Recognition of ribosomal protein uL23 by a designed nanobody

The target is the large ribosomal subunit protein uL23 from Candidatus Woykebacteria.

Target sequence: MKYIIKKPIFSEKSLAETESKKYTFEVEAKANKHQIRSAIEKAFNVNVLDIKTRIIHGKQKRNFRTRTAYSLSDKKIATVLVKADQKIDIFERKEK

Starting nanobody, numbered sequentially along its chain: QVQLQESGGGLVQPGGSLRLSCAASGLTFIYYRMSWYRQAPGKERELVATTGVSVSNAQYADSVKGRFTISRDNAKNTVSLQMNSLKPEDTAVYYCNLEDAARFEPPDYWGQGTQVTVSS

The predicted pose of the binder on its target:
């Protein structure tokens, strides 16, 4: 897995947070805060003032064909605070 | 395989204008940064202008602020550099750069360059 930024998160909460310059992305679970910050700053040409991450752990499941247990992959969610005079335009796409 | 092709260079008089264009092909990713660099003979390559996916956040070298404008058409994967009020000091080979910014070790790609010459 070679990508840090997987997709933007478009939920009612995340979209409301963009008014406070906070933008939320699904990112690679193995990426640290410095790597995530750098990727977002480069991809959107913004300054990230703060970053918070959380992990949603995958549930354990069973493969009935092989009779082995396995885990669904973890998801990491990052919310970045961007400098007040900047924005990430992809979150401005409304229903049109 | 990503390929970049610059166009729009040429010979122009001081005070004139040129518009450079860079078309990207072979892209398989969305979150990339596009930039213009230039290199004059005997000098190091320098960043001229850069923009990310959010074109409203464009940044410029101090020497070109107010004279150059970068723009980006994400539907066509094309970046342009409008160069106004050109000076002899702007003479250089101009290169388009694209960086796949969302990767752990972001690869970047370069065009072949286009010559801009500002002379009487």
């Amino acid at each position: 897995m070679k990508y840090i930024i997987k997709k933007p998160i478009f939920s009612e909460k995340s979209l409301a947070e963009t008014e406070s310059k906070k933008y939320t992305f699904e990112v690679e679970a193995k990426a640290n805060k410095h790597q995530i910050r750098s990727a977002i700053e480069k991809a959107f040409n913004v300054n990230v003032l703060d970053i918070k991450t959380r992990i949603i752990h995958g549930k354990q499941k069973r493969n009935f064909r092989t009779r082995t247990a396995y885990s669904l992959s973890d998801k990491k969610i990052a919310t970045v605070l961007v400098k007040a005079d900047q924005k990430i335009d992809i979150f401005e796409r409304k229903e049109k | 395989q990503v390929q970049l092709q610059e166009s729009g260079g040429g010979l122009v008089q001081p005070g004139g204008s040129l518009r450079l264009s860079c078309a990207a092909s072979g892209l398989t990713f969305i979150y990339y940064r596009m930039s213009w660099y230039r290199q004059a003979p005997g000098k190091e390559r320098e960043l001229v202008a850069t923009t990310g996916v959010s074109v409203s956040n464009a940044q410029y070298a101090d020497s070109v602020k107010g004279r150059f404008t970068i723009s980006r058409d994400n539907a066509k994967n094309t970046v342009s550099l409008q160069m106004n009020s050109l000076k002899p000091e702007d003479t250089a080979v101009y290169y388009c750069n694209l960086e796949d910014a969302a990767r752990f070790e972001p690869p970047d790609y370069w065009g072949q360059g286009t010559q801009v010459t500002v002379s009487s």

All structures and outcomes here are computed predictions, and none has been checked by experiment.

The first mutant makes the changes T28E, F29T and R33Q in the binder's CDR1. T28 has no stable contact, F29 lies against target Y3, and R33 presses on target K42, which shares its positive charge. The calculation strongly favors this mutant, and it becomes the working design. Binder E28 and T29 both rest on target Y3, while Q33 only brushes target K42 and N45. Relief of charge repulsion is a likely contributor, although the three changes cannot be separated.

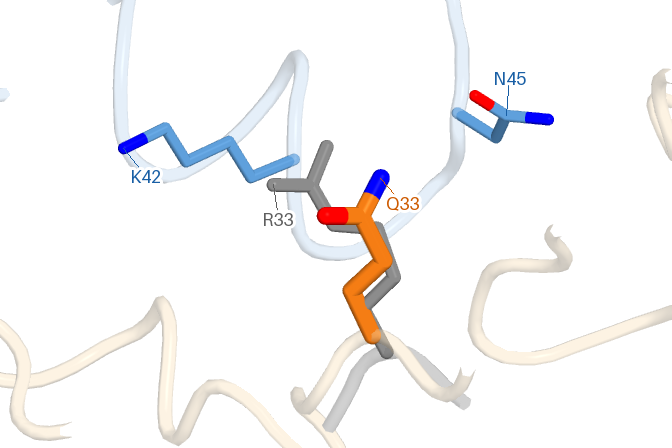
R33Q beside target K42 and N45, with the old side chain in gray, the new one in orange and target residues in blue. In every panel, a dashed line is a polar contact in that particular model; the text counts only contacts that most of the models share.

In CDR3, E99A, D100W and R103Y are tried together. E99 forms a salt bridge with target K42, D100 grazes target Y3, and R103 lies against that same tyrosine. The mutant ranks worse and is set aside. W100 covers target M1 and Y3, and Y103 reaches target K2, E28, K30, A31 and Q35. However, the salt bridge is gone, as is a backbone hydrogen bond between binder A102 and target I4. These losses may outweigh the added aromatic contact.

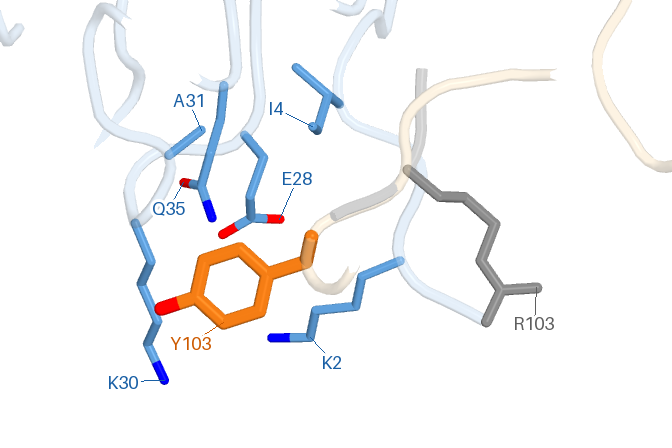
R103Y near target K2, I4, E28, K30, A31 and Q35, with the old binder laid onto the new pose.

Another mutant combines Y32V, N57T, E99D and R103F. Y32 skims target A43, N57 hydrogen-bonds with target F44, N45 and K87, E99 pairs with target K42, and R103 leans on target Y3. The set is predicted to be beneficial, and all four changes are carried forward. V32 remains marginal, and T57 touches target N45 without the former hydrogen bonds. D99 keeps the salt bridge, and F103 contacts target M1 as well as Y3. An aromatic ring plausibly suits these largely nonpolar partners, but the gain belongs to the set as a whole.

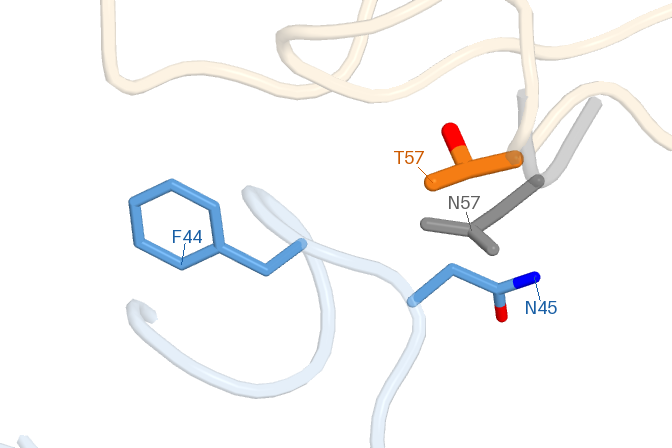
N57T beside target F44 and N45, with the old binder laid onto the new pose.

E28M, V32M, Q33Y and D99E revisit positions already changed. Binder E28 lies on target Y3 and hydrogen-bonds to it through the backbone, V32 sits at the edge of target A43, and Q33 and D99 both engage target K42. By the score, the result is far inferior to the working design. No reliable binding mode emerges, so contacts cannot explain it, although crowding around target K42 is one possibility.

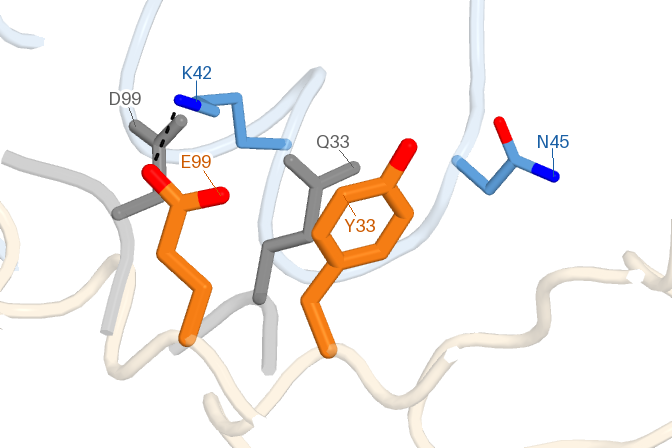
Q33Y and D99E with target K42 and N45.

Next come V32F, T57S and F103Y. V32 makes only glancing contact with target A43, T57 rests on target N45, and F103 on target M1 and Y3. This combination is strongly disfavored and is dropped. The calculation cannot place the nanobody with confidence, and this mutant alone does not show which change is responsible.

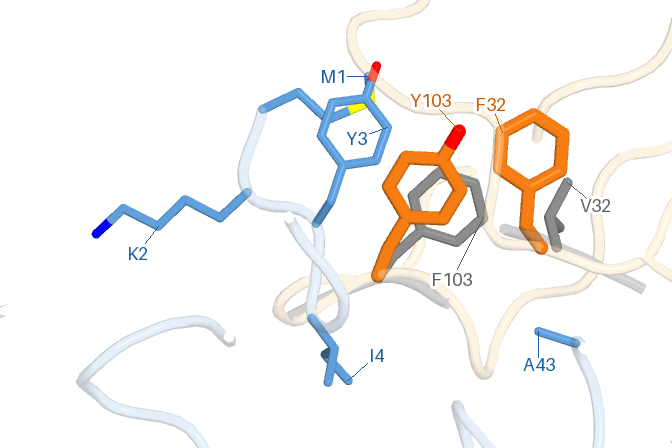
F103Y and V32F with target M1, K2, Y3, I4 and A43.

The single change A102T enlarges a CDR3 residue whose backbone hydrogen-bonds to that of target I4. It ranks far worse, so alanine stays. T102 keeps the bond and adds contact with target A39, but packing is lost between binder D99 and target K42, binder A101 and target S38, and binder F104 and target I4. The branched side chain probably needs more room than the site offers and disturbs the loop on either side.

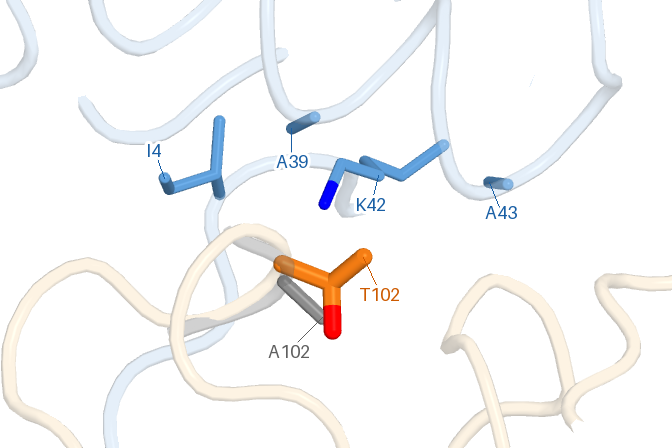
A102T among target I4, A39, K42 and A43.

V53W, A101Q and F104Q alter three nonpolar residues. V53, in CDR2, lies against target A43 and F44 and shares a backbone hydrogen bond with A43. A101 touches target S38 and K42, while F104 nestles among target K2, I4, E28, K30, A31 and Q35. The changes are predicted to be strongly deleterious and are not kept. No dependable complex is obtained. Loss of the well-surrounded phenyl ring could account for this, as could extra bulk at either small residue.

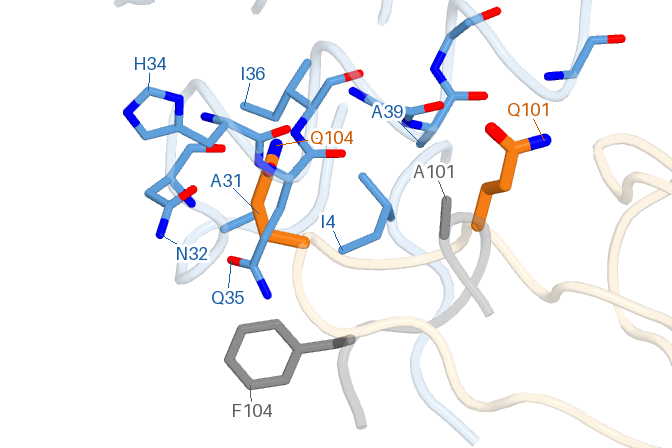
F104Q and A101Q laid onto the earlier design's pose, near target residues including I4, A31, Q35, S38, A39 and A43.

A further mutant carries Q59E, F103S and F104W. Q59 just reaches target N45, F103 covers target M1 and Y3, and F104 occupies its site between target K2 and Q35. The mutant ranks far below the working design, and its placement on the target is uncertain. Serine may leave too little surface at position 103, or tryptophan may be too large at 104.

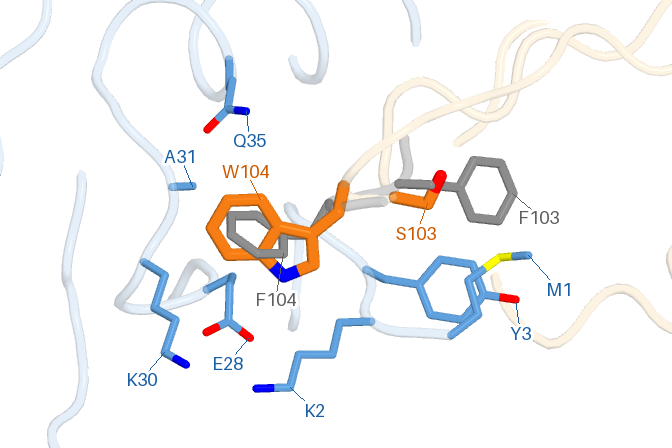
F104W and F103S with target M1, K2, Y3, E28, K30, A31 and Q35.

F103Y is then made alone, adding a hydroxyl to the ring that lies on target M1 and Y3. The calculation strongly disfavors it, and phenylalanine is retained. Y103 keeps the same partners, and the backbone of binder F104 even gains a hydrogen bond to target Q35, so the contacts do not explain the result. A cost for partly burying the hydroxyl is conceivable. This change may also have contributed to the earlier outcome with V32F and T57S.

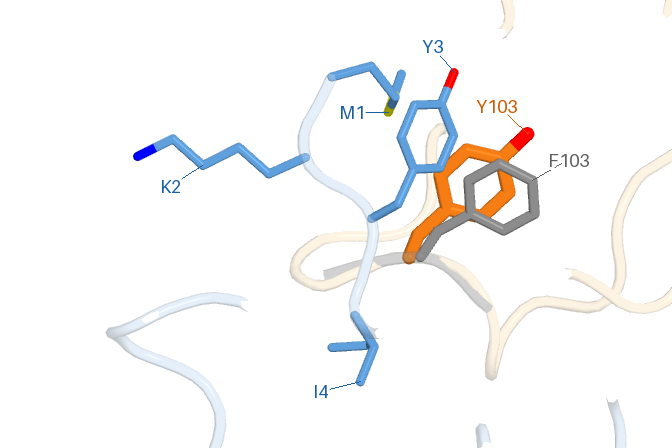
F103Y beside target M1, K2, Y3 and I4.

In CDR2, S56Y replaces a serine that scarcely meets target D89. The change is predicted to be neutral, and the working design keeps its serine. Y56 lies against target D89, and binder S54 gains a hydrogen bond to the same aspartate. The position seems to be peripheral, with room for a ring but little to gain from one.

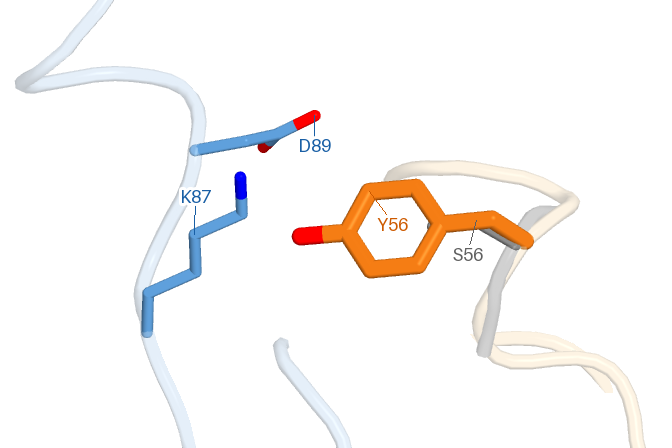
S56Y near target K87 and D89.

T29Y places an aromatic side chain where the CDR1 threonine rests on target Y3. This mutant is far inferior by the score and is discarded. Despite its size, Y29 hardly contacts target Y3, and neighboring binder E28 loses both its packing and its backbone hydrogen bond there. Binder F104 also loses contact with target I4. A large ring appears to keep CDR1 from settling against the target, which is consistent with the earlier gain from a set that included F29T.

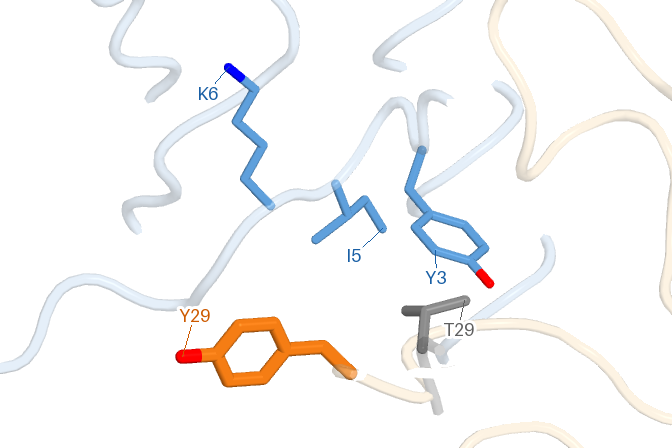
T29Y with target Y3, I5 and K6.

Q33H, D99N and F103Y come as a group. Q33 touches target K42, D99 forms the salt bridge with it, and F103 sits on target M1 and Y3. The group ranks far worse and is rejected, with no trustworthy model of the complex. Asparagine cannot supply a negative charge, but F103Y is strongly deleterious alone, so the cost of the other two changes is unknown.

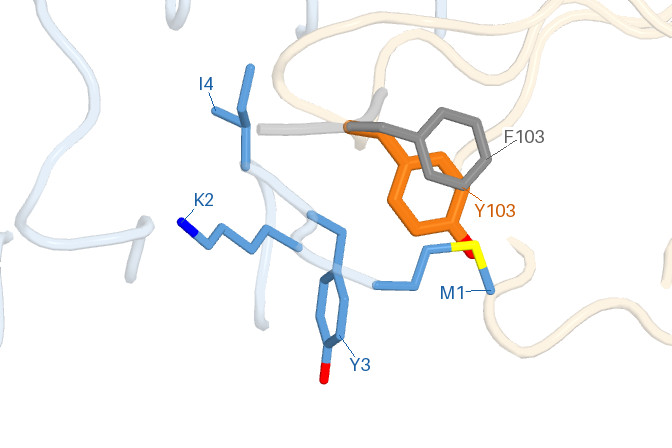
F103Y in the triple mutant, with target M1, K2, Y3 and I4.

The changes G26I, V53F and F103V span all three loops. G26 lies at the fringe of target Y3, V53 fits against target A43 and F44, and F103 against target M1 and Y3. Together they are heavily disfavored, leaving the working design as it is. The calculation finds no convincing arrangement. Lost glycine flexibility, bulk at position 53 and removal of the ring at 103 are all possible causes.

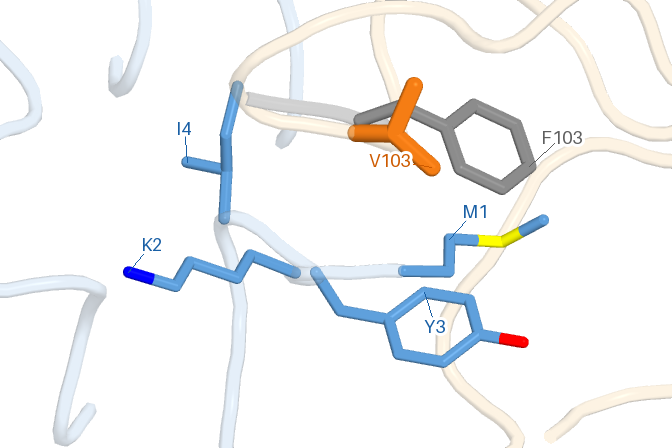
F103V near target M1, K2, Y3 and I4.

P107A changes a proline late in CDR3 that makes no lasting contact with the target. The mutant ranks better and becomes the working design. A107 has no lasting contact either, but hydrogen bonds appear from binder S54 to target D89 and from the backbone of binder F104 to target Q35. Each has appeared before without an improvement, so neither is a sufficient explanation. The effect is probably indirect, perhaps because a less constrained backbone lets CDR3 settle more comfortably.

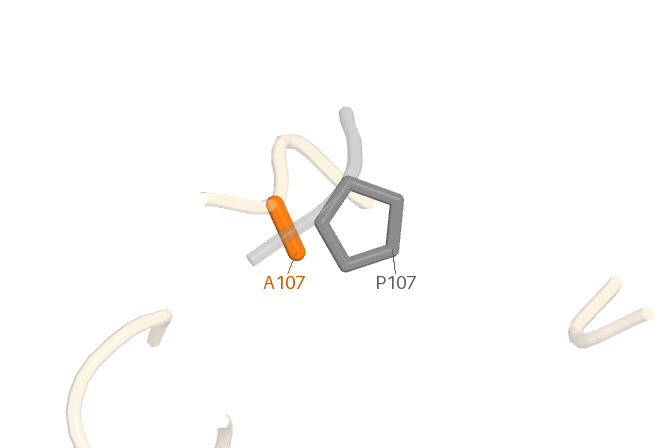
P107A, with no target residue close enough to be drawn.

On this background, a mutant introduces L27Y, Q33L, G52K and F104K. L27 lightly touches target Y3, Q33 lies on target K42, G52 borders target K42 and A43, and F104 fills its site beside target I4, A31 and Q35. The predicted effect is strongly deleterious, and none of the changes is adopted. The binding mode is unresolved. New lysines may be repelled by target K2, K30 and K42, and the phenyl ring is lost as well.

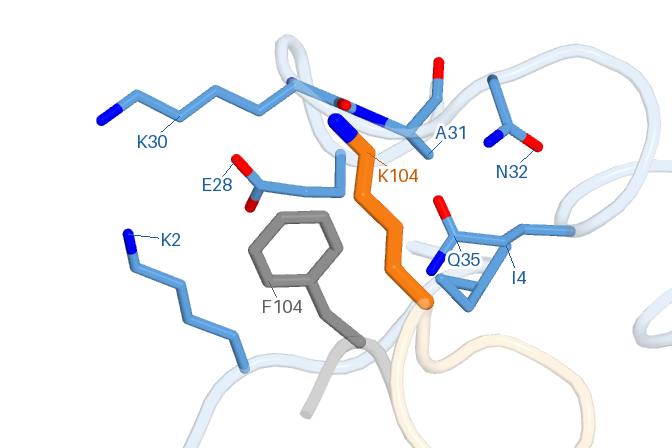
F104K laid onto the earlier design's pose, with target K2, I4, E28, K30, A31, N32 and Q35.

Another combination is L27F, D99S, A102L and F104K. L27 is at the margin of target Y3, D99 pairs with target K42, and A102 and F104 bond to the backbone of target I4 and K2, respectively. It ranks far behind the working design, and no secure placement is found. The mutant removes both the acid and the ring at 104 while enlarging position 102, where threonine is already disfavored, so several explanations remain open.

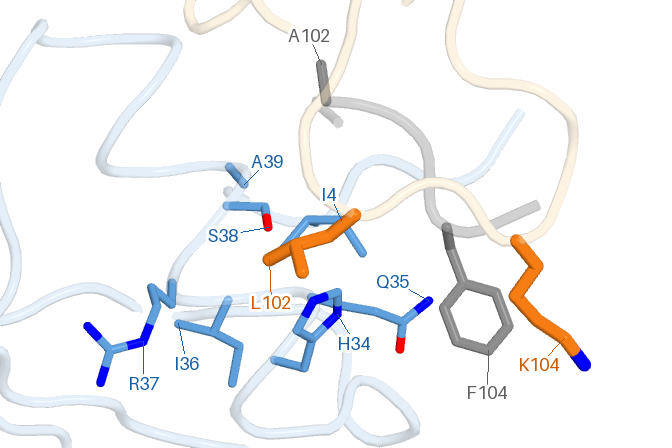
F104K and A102L laid onto the earlier design's pose, near target residues including I4, Q35, S38 and A39.

T29S and Y31F are combined with two returns to the starting sequence, Q33R and T57N. T29 contacts target Y3, Y31 lies on target I5, P8 and F44, Q33 touches target K42, and T57 touches target N45. The calculation strongly disfavors the mutant, and it is not kept. Each new residue holds the same partners, and N57 adds hydrogen bonds to target F44 and N45. Elsewhere, binder V53 loses its packing on target A43, and binder F104 its hydrogen bond to target Q35. Renewed repulsion between R33 and target K42 would agree with the first mutant, though that change is never tested alone.

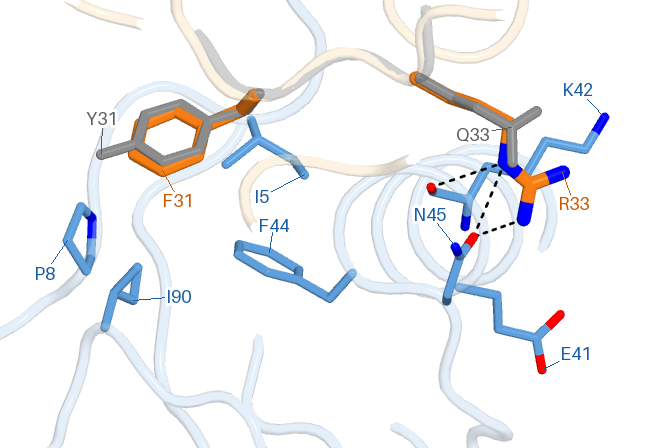
Y31F and Q33R with target I5, P8, E41, K42, F44, N45 and I90.

The best design overall carries T28E, F29T, Y32V, R33Q, N57T, E99D, R103F and P107A. It ranks far better than the starting nanobody, and its interface is predicted with confidence.

Final sequence: QVQLQESGGGLVQPGGSLRLSCAASGLETIYVQMSWYRQAPGKERELVATTGVSVSTAQYADSVKGRFTISRDNAKNTVSLQMNSLKPEDTAVYYCNLDDAAFFEPADYWGQGTQVTVSS

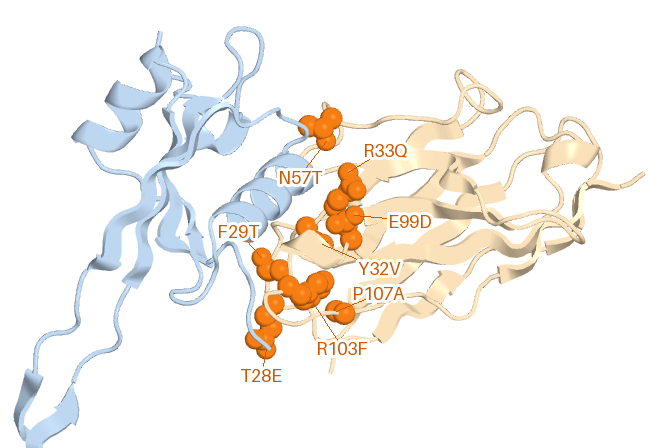
The whole final complex, with the target in pale blue, the binder in pale orange and side chains that differ from the start as orange spheres.

For this target, the predictions favor a CDR3 that runs along the N-terminal segment, with binder A102 and F104 hydrogen-bonded to the backbone of target I4 and K2. They favor a small residue at 102 and phenylalanine at 103, over target M1 and Y3. Phenylalanine at 104 fills the site lined by target K2, I4, E28, K30, A31 and Q35, and every mutant that replaces it ranks far worse, though always with other changes present. Around target K42, the preferred designs have an acid at binder position 99, neutral glutamine at 33 and alanine at 101. Alanine is also preferred to proline at 107, away from the interface.

In the other loops, the modelled interface rests on binder E28 and a compact T29 against target Y3, and on the aromatic Y31 over target I5, P8 and F44. The small nonpolar V53 meets target A43 and F44, while the polar S54 and T57 meet target D89 and N45. Single changes argue most clearly against tyrosine at 29 or 103 and threonine at 102. Combined changes suggest, less firmly, avoiding positive charge near target K42, loss of the acid at 99 and large rings at 53.